Researcher: The target is a PBSX family phage terminase large subunit from Bacillota: MFDNIRLEEITKEQIFRFDNIRQGNDWGYAADPAAWARLYYDKTRRCVYLFGEIYSTGLSNRRLCEEVRKRRWEHPASTADSAEPKSIDECQSYGVPMRAAVKGPGSIETGIKFLQDLEAIIIDPRRCPNAAREFATYELERDQHGNFKSKYPDKNNHMIDAVRYAIESDIPRNSGWAISHDIKF

The starting binder is a nanobody, numbered sequentially: QVQLVESGGGLVQAGDSLRLSCAASGRTSSSDLNGWFRQALGKEREFVAVILGSGRFIYYTDSVKGRFTISRDNAKNTVYLQMNSLKPEDTAVYYCARYDISKGNFLDPTEEQGYWGQGTQVTVSS

Modelled complex:
């Protein structure tokens, strides 16, 4: 449930000035769409500006990467759902840079809480109609007693996941776990 | 089944205000959008404003931003469009619509994607 969504036009003039653009994507299977998010993250004001979207079912990895290249969105490299490492390798072979998302216990919950705590998630609904819909309608399911379940729904969340991946590096990690994954020797 | 009835249109002078009402019959959902669209003579119908059933989202076309306010009264199942500082270019038939946000482009729904009122004429003389 997001109560910090604002629908606003994001102009070409604004986009030209964005200095911290991020990208993330989620893979599509069968009836689930492939989802690609292009956004600006203003760390100082704690605002996300979502201005680029690819959202389509039945899109092969080749076709997805063609859509990315058509828009000249190869950079910055996207953070992709890591469940499909071969898909990441395939898209890189088409000239679309990507890195795998880092998953850990509670990463979905932590990422959604981070988005809820932002000052605003600003979405251009003409450029990103599917993201606007997903953020507007995302709700926790209820159990047989009317209480919210602890598990986040796994549908109508494809752009939400793409956005989470796009800002993953700014989300505080679980203590200890995140430190061990971020340290390289 | 949902029925929508618009009211509050009329002839006014530039600078005046009007308040349109859209009374609905039938059930509402938090995922329903309530929108206002307008069609000037000889032109395509265009988006004016939309409000989500939960009230969390409101969006306006640029030409009315700051002058028009969409609101709703859940107890009366009614959506309003307060139109201030009216201009001759606001002259049109105004339609209210109710439709599900999950279907299609929610700023440009088709007639099959929702319920539509019959329209109310707004005329702004210079």
């Amino acid at each position: 449930m997001f109560d910090n969504i604002r629908l606003e036009e994001i102009t070409k003039e604004q986009i030209f000035r964005f200095d911290n653009i991020r990208q993330g994507n989620d893979w599509g299977y069968a009836a689930d769409p492939a989802a690609w998010a292009r956004l600006y993250y203003d760390k100082t004001r704690r605002c996300v500006y979502l201005f680029g979207e690819i959202y389509s079912t039945g899109l092969s990895n080749r076709r997805l990467c063609e859509e990315v290249r058509k828009r000249r969105w190869e950079h910055p490299a996207s953070t992709a759902d890591s469940a499909e490492p071969k898909s990441i390798d395939e898209c890189q072979s088409y000239g679309v840079p990507m890195r795998a998302a880092v998953k850990g216990p509670g990463s979905i919950e932590t990422g959604i809480k981070f988005l809820q705590d932002l000052e605003a998630i600003i979405i251009d609904p003409r450029r990103c109609p599917n993201a606007a819909r997903e953020f507007a309608t995302y709700e926790l399911e209820r159990d047989q007693h009317g209480n919210f379940k602890s598990k986040y729904p796994d549908k109508n969340n494809h752009m939400i996941d793409a956005v989470r991946y796009a800002i993953e590096s700014d989300i505080p990690r679980n203590s200890g776990w995140a430190i061990s994954h971020d340290i390289k020797f | 089944q949902v029925q929508l009835v618009e009211s509050g249109g009329g002839l006014v002078q530039a600078g005046d205000s009007l308040r349109l009402s859209c009374a609905a019959s039938g059930r509402t959902s938090s995922s329903d959008l309530n929108g206002w669209f307008r069609q000037a003579l000889g032109k395509e119908r265009e988006f004016v404003a939309v409000i989500l059933g939960s009230g969390r989202f409101i969006y306006y076309t640029d030409s009315v931003k700051g002058r028009f306010t969409i609101s709703r009264d859940n107890a009366k199942n009614t959506v309003y469009l307060q139109m201030n500082s009216l201009k001759p270019e606001d002259t049109a038939v105004y339609y209210c619509a109710r439709y599900d946000i999950s279907k299609g482009n929610f700023l440009d729904p088709t007639e099959e994607q929702g319920y539509w009122g019959q329209g109310t004429q707004v005329t702004v003389s210079s």

Modeller: All structures and outcomes here come from comparing computed predictions, not from measurement.

Researcher: The first variant changes the binder with Leu52→Val, Ile58→Leu, Tyr59→Arg and Phe106→Tyr. The original residues respectively graze target Ala136, graze Leu7, pack on Leu7, Glu8 and Pro125, and pack on Pro125, Pro129 and Ala132. Is this a predicted gain or loss for binding?

Modeller: A large predicted loss, with no reliable pose, so the starting sequence remains the working design. Adding charge and polarity against mostly nonpolar residues may be costly, but no single replacement can be blamed.

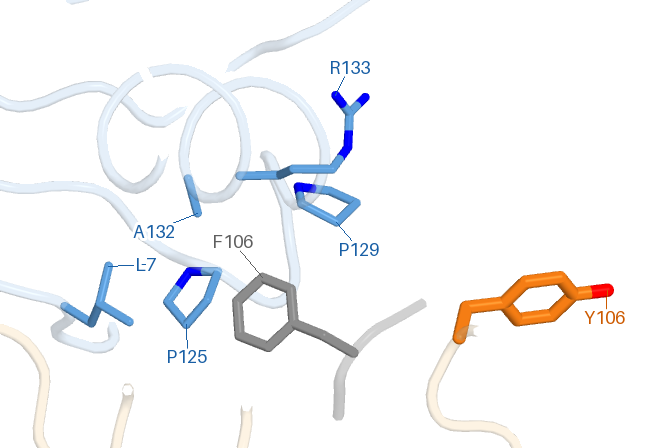
Phe106→Tyr near target Pro125, Pro129 and Ala132, with the old side chain gray, the new one orange and target residues blue. Each close-up shows one of several predicted models, with close polar atoms joined by dashes; only those that persist from model to model count as bonds in the text.

Researcher: Next come Phe57→Ala, Tyr59→Trp, Ile101→Met and Leu107→Val. Phe57 lies against target Leu7 and Ala136, Tyr59 against Leu7, Glu8 and Pro125, Ile101 against Arg133 and Thr137, and Leu107 against Pro125 and Arg126. Is this predicted to bind better?

Modeller: No, much worse, and its placement is uncertain. All the new side chains are hydrophobic, which suggests that size and shape matter too.

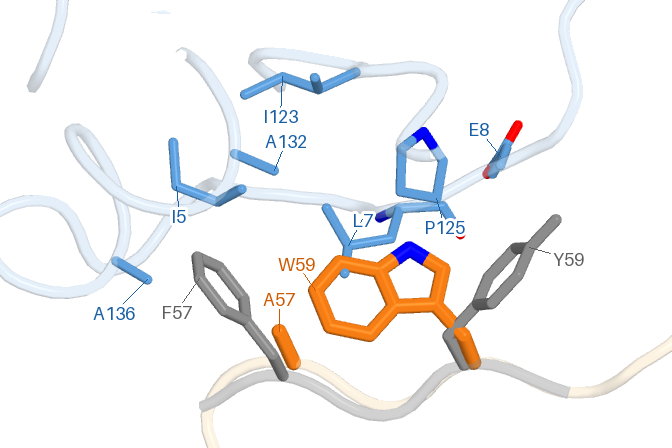
Tyr59→Trp and Phe57→Ala near target Leu7, Glu8, Pro125 and Ala136.

Researcher: Are Ser30→Arg, Ser31→Asn, Phe57→Leu and Gly104→Pro good or bad for predicted binding? Ser30 and Gly104 have no steady partner, Ser31 brushes target Thr137, and Phe57 covers Leu7 and Ala136.

Modeller: Good, and this becomes the working design. In CDR1, Arg30 forms a salt bridge with target Glu139 and Asn31 packs on Thr137. Leu57 keeps the phenylalanine's partners, Pro104 just reaches target Pro129, and the binder's unchanged Arg56 gains a salt bridge with target Asp3. Pairing opposite charges plausibly helps, and proline may stiffen CDR3, but the credit belongs to the set.

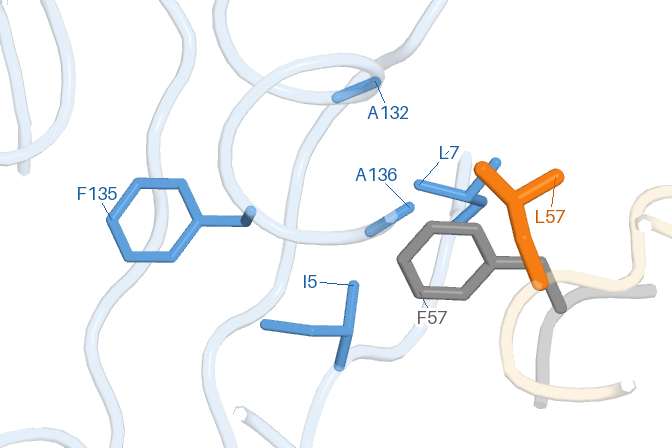
Phe57→Leu near target Ile5, Leu7 and Ala136.

Researcher: How does a variant with Arg56→Pro, Leu57→Ser, Tyr59→Val and Ile101→Leu compare with that working design? Arg56 pairs with target Asp3 and Glu139. Leu57 rests on Leu7 and Ala136, Tyr59 on Leu7, Glu8 and Pro125, and Ile101 on Arg133 and Thr137.

Modeller: It is predicted to bind far more weakly, with no dependable arrangement. Proline cannot form salt bridges, and serine and valine offer less packing surface, so CDR2 probably loses much of its hold.

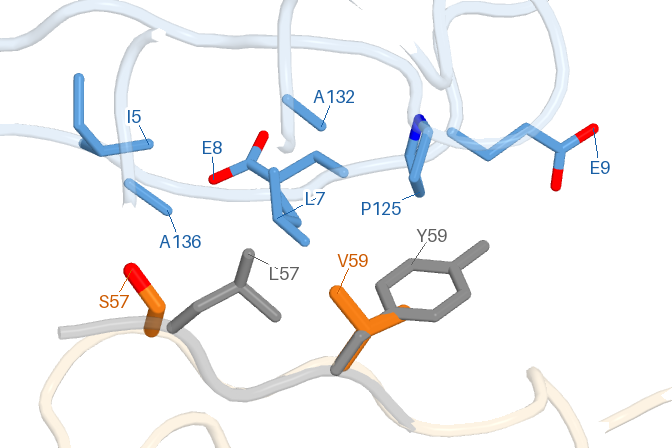
Tyr59→Val and Leu57→Ser near target Leu7, Glu8, Pro125 and Ala136.

Researcher: Would Arg30→Glu, Leu52→Ser, Ser102→Leu and Leu107→Ile be a gain or a loss? Arg30 pairs with target Glu139, Leu52 now packs on Ala136, Ser102 skims Arg133, and Leu107 meets Pro125 and Arg126.

Modeller: A large loss in predicted binding, without a trustworthy pose. Glu30 could repel target Glu139, and serine gives up nonpolar bulk beside Ala136, though neither effect is isolated.

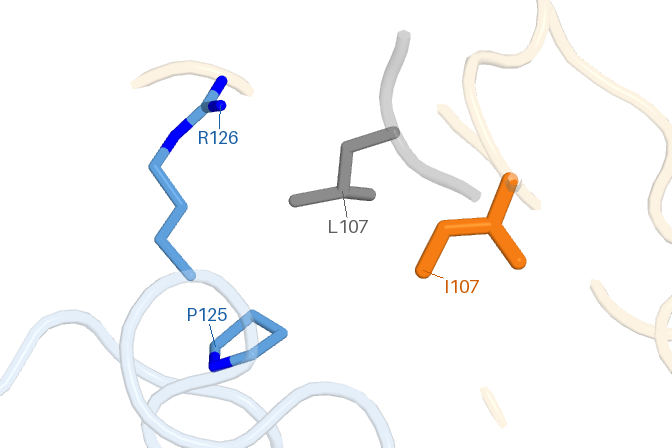
Leu107→Ile beside target Pro125 and Arg126.

Researcher: Take Leu52→Val alone, at the CDR2 position that packs on target Ala136. Is that the better binder?

Modeller: No, it is predicted to be worse. Val52 has no steady contact. The binder also loses Arg30's salt bridge to target Glu139, Arg56's to Asp3, and Asn31's packing on Thr137. Valine is a carbon shorter, so I infer that leucine's reach helps seat the neighboring loops.

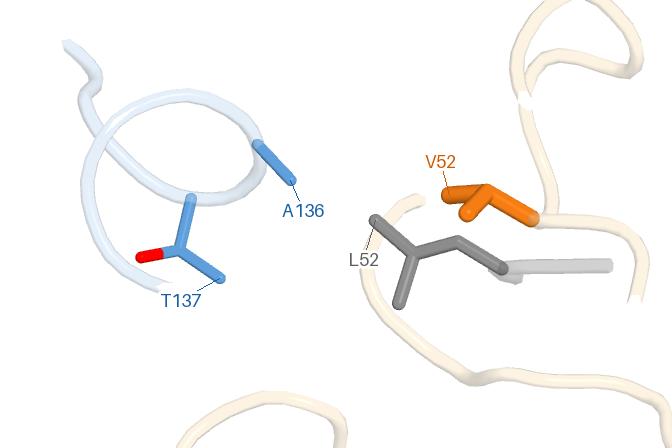
Leu52→Val near target Ala136 and Thr137.

Researcher: Is Tyr59→Met good or bad for binding? The tyrosine spans target Leu7, Glu8 and Pro125.

Modeller: Bad, by prediction, so Tyr59 stays. Methionine keeps Leu7 and Pro125 but loses Glu8. The binder's Arg56 gains a hydrogen bond to the backbone of target Ala136, and Phe106 picks up target Leu7, yet these do not compensate. A broad, rigid ring probably covers this surface better than a flexible chain.

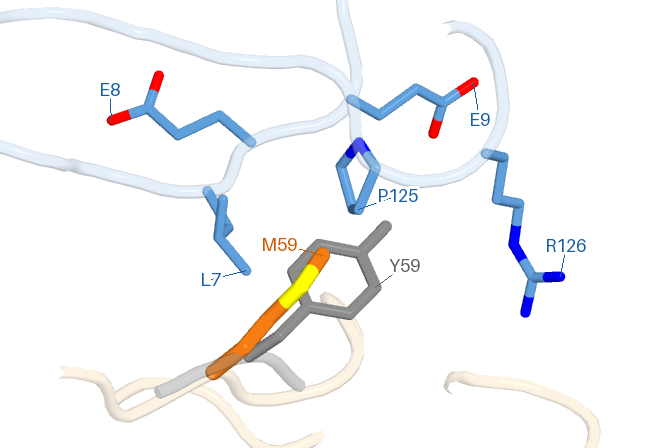
Tyr59→Met near target Leu7, Glu8 and Pro125.

Researcher: Describe the variant with Leu57→His, Tyr59→Arg, Ile101→Ser and Phe106→Glu. Leu57 and Tyr59 share target Leu7, Ile101 contacts Arg133 and Thr137, and Phe106 sits on Pro129 and Ala132.

Modeller: Its computed binding is far weaker than the working design's, and no pose is convincing. Every replacement puts a polar or charged group at a packing position, where burial would probably cost favorable contacts with water.

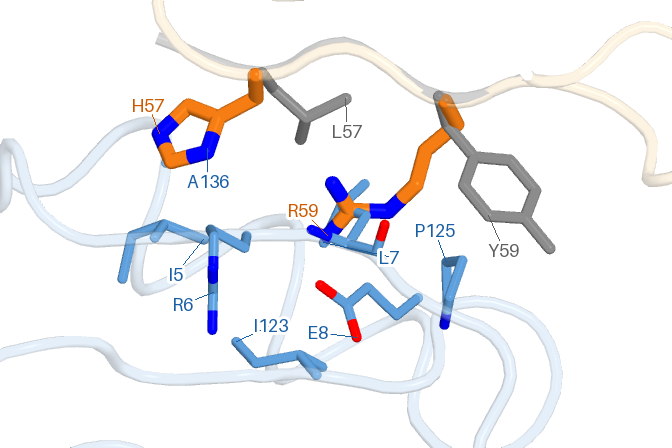
Tyr59→Arg and Leu57→His near target Leu7, Glu8, Pro125 and Ala136.

Researcher: Would Ile101→Asp alone be a gain or a loss? This CDR3 isoleucine packs on target Arg133 and Thr137.

Modeller: A large predicted loss, leaving no credible pose. An acid beside arginine might look attractive, but arginine also has a nonpolar stem. Isoleucine may be exploiting that stem and the threonine's methyl group, which aspartate would suit poorly.

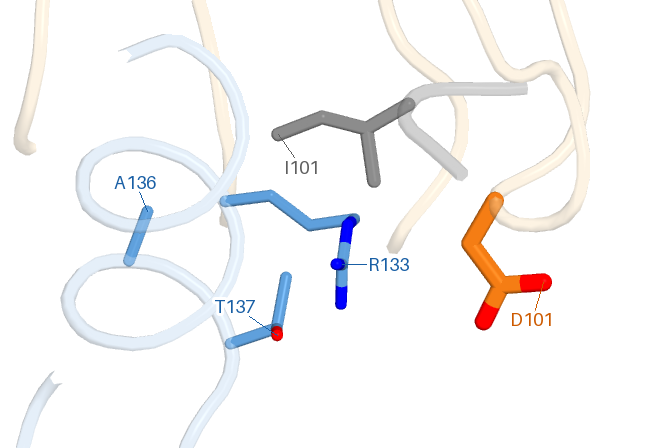
Ile101→Asp near target Arg133, Ala136 and Thr137.

Researcher: Is Ile101→Gln, against the same target Arg133 and Thr137, predicted to bind better?

Modeller: No, far worse, again without a settled placement. Glutamine is neutral, so negative charge cannot be the whole problem at this position. Both results are consistent with a need for isoleucine's compact, nonpolar shape.

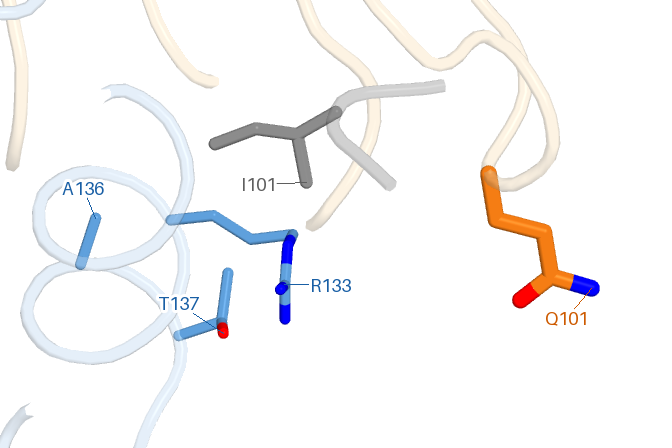
Ile101→Gln near target Arg133, Ala136 and Thr137.

Researcher: What about Leu52→Val, Leu57→Phe, Ile58→Trp and Ile101→Asp: good or bad? Both leucines touch target Ala136, Leu57 also meets Leu7, Ile58 grazes Leu7, and Ile101 lies on Arg133 and Thr137.

Modeller: Very bad for predicted binding, and the pose is unresolved. Val52 and Asp101 each hurt on their own, so this says little about the two aromatic replacements.

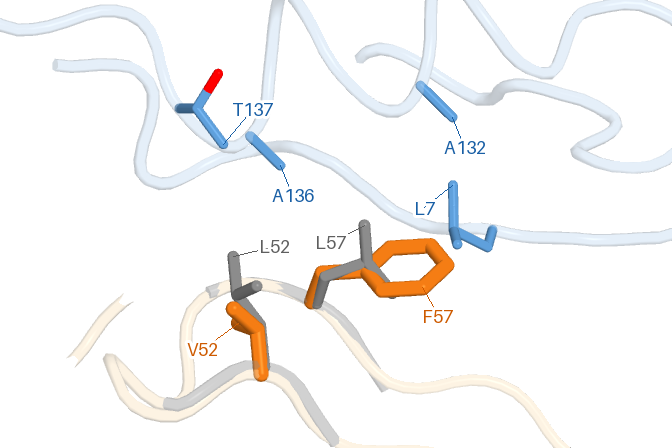
Leu57→Phe and Leu52→Val near target Leu7, Ala136 and Thr137.

Researcher: How does Asn31→Tyr with Pro104→Gln, Phe106→Pro and Leu107→Tyr compare? Asn31 contacts target Thr137, Pro104 brushes Pro129, Phe106 covers Pro129 and Ala132, and Leu107 covers Pro125 and Arg126.

Modeller: Binding is expected to be much weaker, and no contacts can be assigned with confidence. Moving the proline could reshape CDR3 while removing its aromatic contact at 106, though the bulky tyrosines may also contribute.

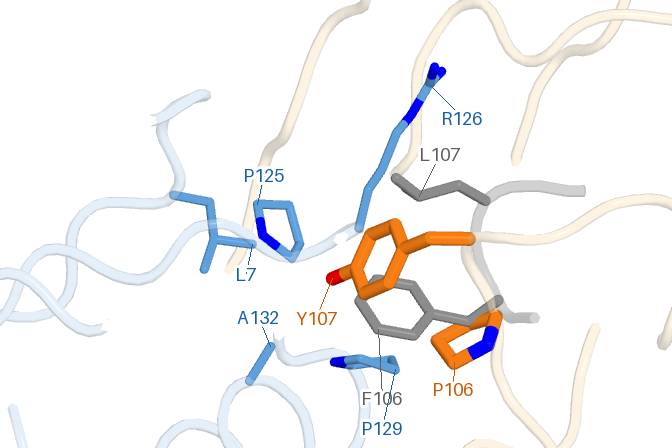
Leu107→Tyr and Phe106→Pro near target Pro125, Arg126, Pro129 and Ala132.

Researcher: Gain or loss for Leu52→Pro, Leu57→Tyr, Ile101→Leu and Leu107→Ile? Leu52 and Leu57 both meet target Ala136, Ile101 meets Arg133 and Thr137, and Leu107 meets Pro125 and Arg126.

Modeller: A large computed loss, with no reliable docking arrangement. Proline at 52 lacks leucine's reach and may distort CDR2. The swaps between leucine and isoleucine change only branching, and their effect cannot be separated here.

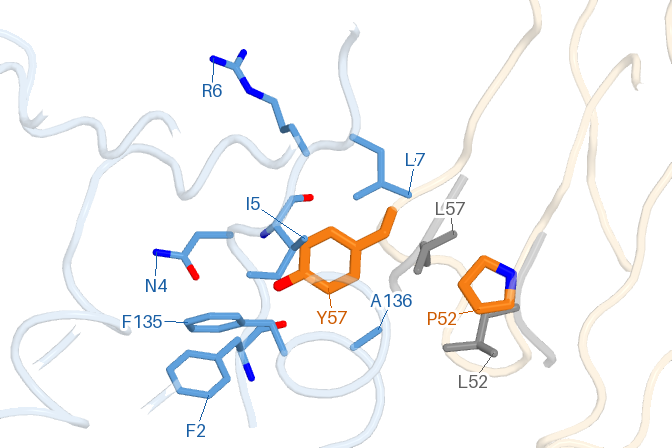
Leu57→Tyr and Leu52→Pro near target Ile5, Leu7 and Ala136.

Researcher: Is the variant with Leu52→Gly, Tyr59→Leu, Pro104→Val and Phe106→Leu predicted to be better? Leu52 rests on target Ala136, Tyr59 on Leu7, Glu8 and Pro125, and Phe106 on Pro129 and Ala132, while Pro104 skims Pro129.

Modeller: No, much worse, and its position is uncertain. Removing the side chain at 52 and both aromatic rings probably leaves too little surface for packing.

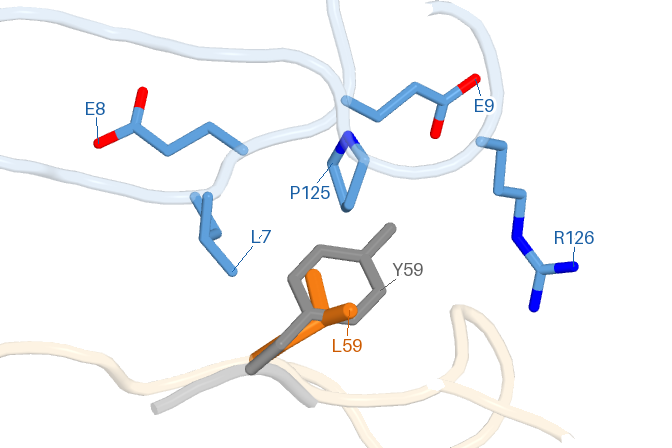
Tyr59→Leu near target Leu7, Glu8 and Pro125.

Researcher: Good or bad: Asn31→Lys, Ser54→Gly, Pro104→Gly and Leu107→Gly? Asn31 packs on target Thr137 and Leu107 on Pro125 and Arg126. Ser54 lightly touches Ala136, as Pro104 does Pro129.

Modeller: Very bad in the prediction, which finds no dependable pose. The glycines may loosen CDR2 and CDR3, and Gly107 has no side chain to pack with. Lysine's share is unknown.

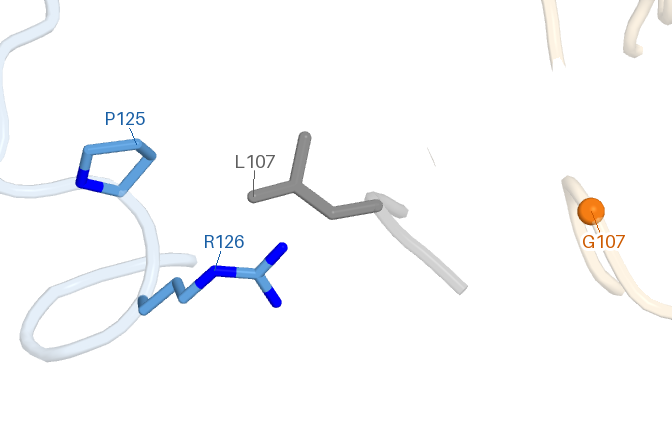
Leu107→Gly beside target Pro125 and Arg126.

Researcher: How does Phe106→Trp compare with the working design? The CDR3 phenylalanine lies on target Pro129 and Ala132.

Modeller: It is predicted to bind far more tightly and becomes the working design. Trp106 packs on target Pro125 and Ala132 and donates a hydrogen bond to the backbone of Pro129. The likely advantage is a wider ring system carrying an NH group that phenylalanine lacks. As the only replacement, it earns the credit.

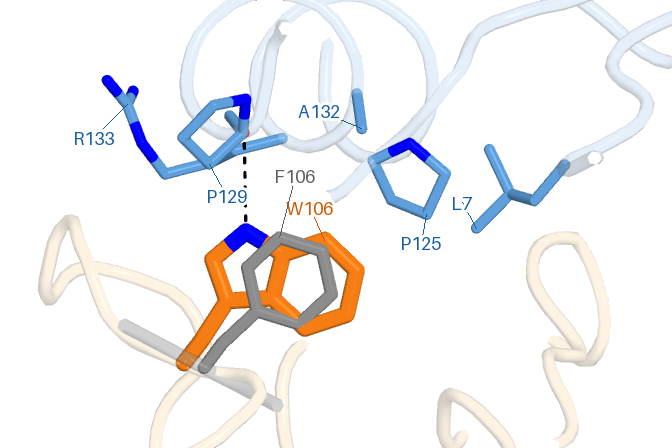
Phe106→Trp near target Pro125, Pro129 and Ala132.

Researcher: From there, would Arg30→Lys, Arg56→His, Leu57→Trp and Trp106→Phe be a gain or a loss? Both arginines pair with target Glu139, Arg56 also with Asp3. Leu57 meets Leu7 and Ala136, and Trp106 has the contacts you just described.

Modeller: A large predicted loss, with no convincing pose. Returning to phenylalanine gives up a large improvement, and histidine, being shorter and mostly uncharged, is probably a poor substitute for Arg56.

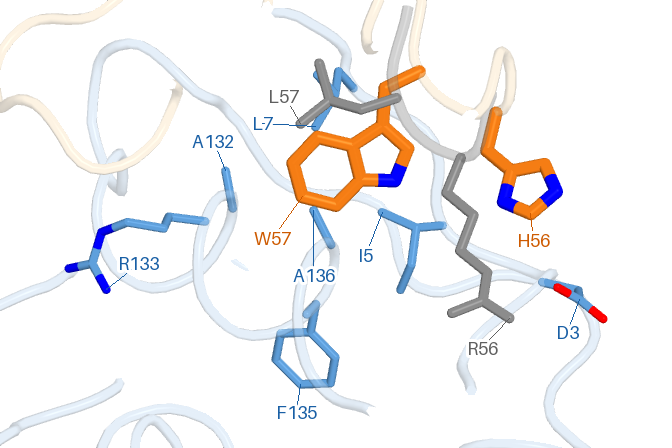
Leu57→Trp and Arg56→His near target Asp3, Leu7 and Ala136.

Researcher: Is Ser54→Thr with Leu57→Gln, Ile101→Pro and Trp106→Met predicted to bind better? Ser54 grazes target Ala136, Leu57 covers Leu7 and Ala136, and Ile101 now packs only on Arg133. Trp106 holds Pro125, Ala132 and the Pro129 backbone.

Modeller: No, far worse, without a reliable placement. Methionine cannot donate tryptophan's hydrogen bond, glutamine brings polarity to a nonpolar patch, and proline may bend CDR3. Any of these could contribute.

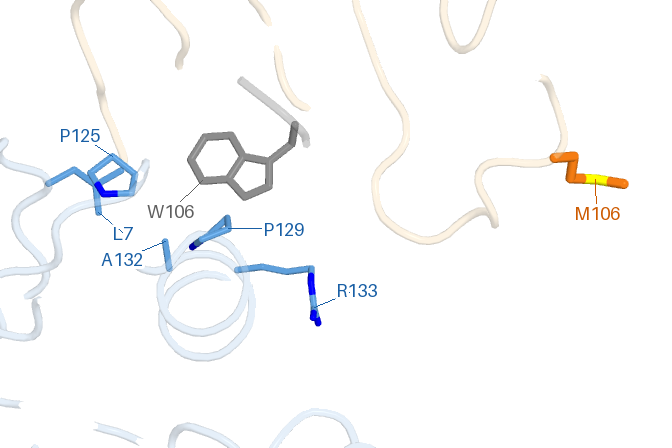
Trp106→Met near target Pro125, Pro129 and Ala132.

Researcher: Which design is best overall?

Modeller: The one carrying Ser30→Arg, Ser31→Asn, Phe57→Leu, Gly104→Pro and Phe106→Trp. It is predicted to bind far better than the start, with moderate confidence in its interface: QVQLVESGGGLVQAGDSLRLSCAASGRTSRNDLNGWFRQALGKEREFVAVILGSGRLIYYTDSVKGRFTISRDNAKNTVYLQMNSLKPEDTAVYYCARYDISKPNWLDPTEEQGYWGQGTQVTVSS

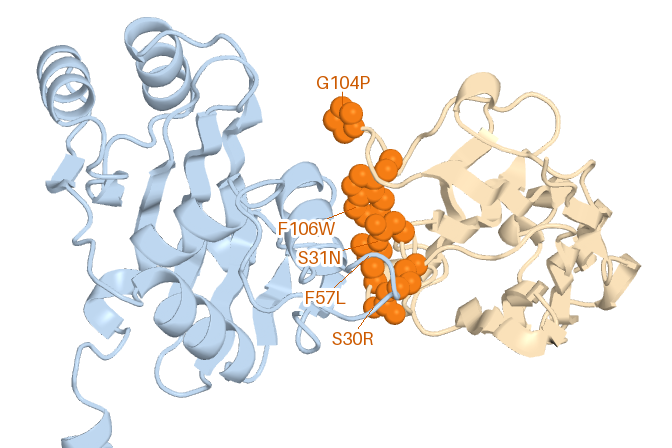
The final complex, with the target pale blue, the binder pale orange and side chains that differ from the start as orange spheres.

Researcher: What does this target want from a binder?

Modeller: The predictions favor closely fitted packing supported by salt bridges. The clearest binder preferences come from single replacements: tryptophan at 106 against target Pro125, Ala132 and the Pro129 backbone, isoleucine at 101 against Arg133, leucine at 52 reaching Ala136, and tyrosine at 59 across Leu7, Glu8 and Pro125.

With support only from combined changes, they also favor binder arginines at 30 and 56 facing target Glu139 and Asp3, Asn31 on Thr137, Leu57 on Leu7 and Ala136, and Leu107 on Pro125 and Arg126. The binder's framework Asp62 remains near the like-charged target Glu9, and no variant addresses that.

The predictions argue against polar residues at 101, shortening Leu52, giving up the rings at 59 and 106, and replacing several packing residues at once.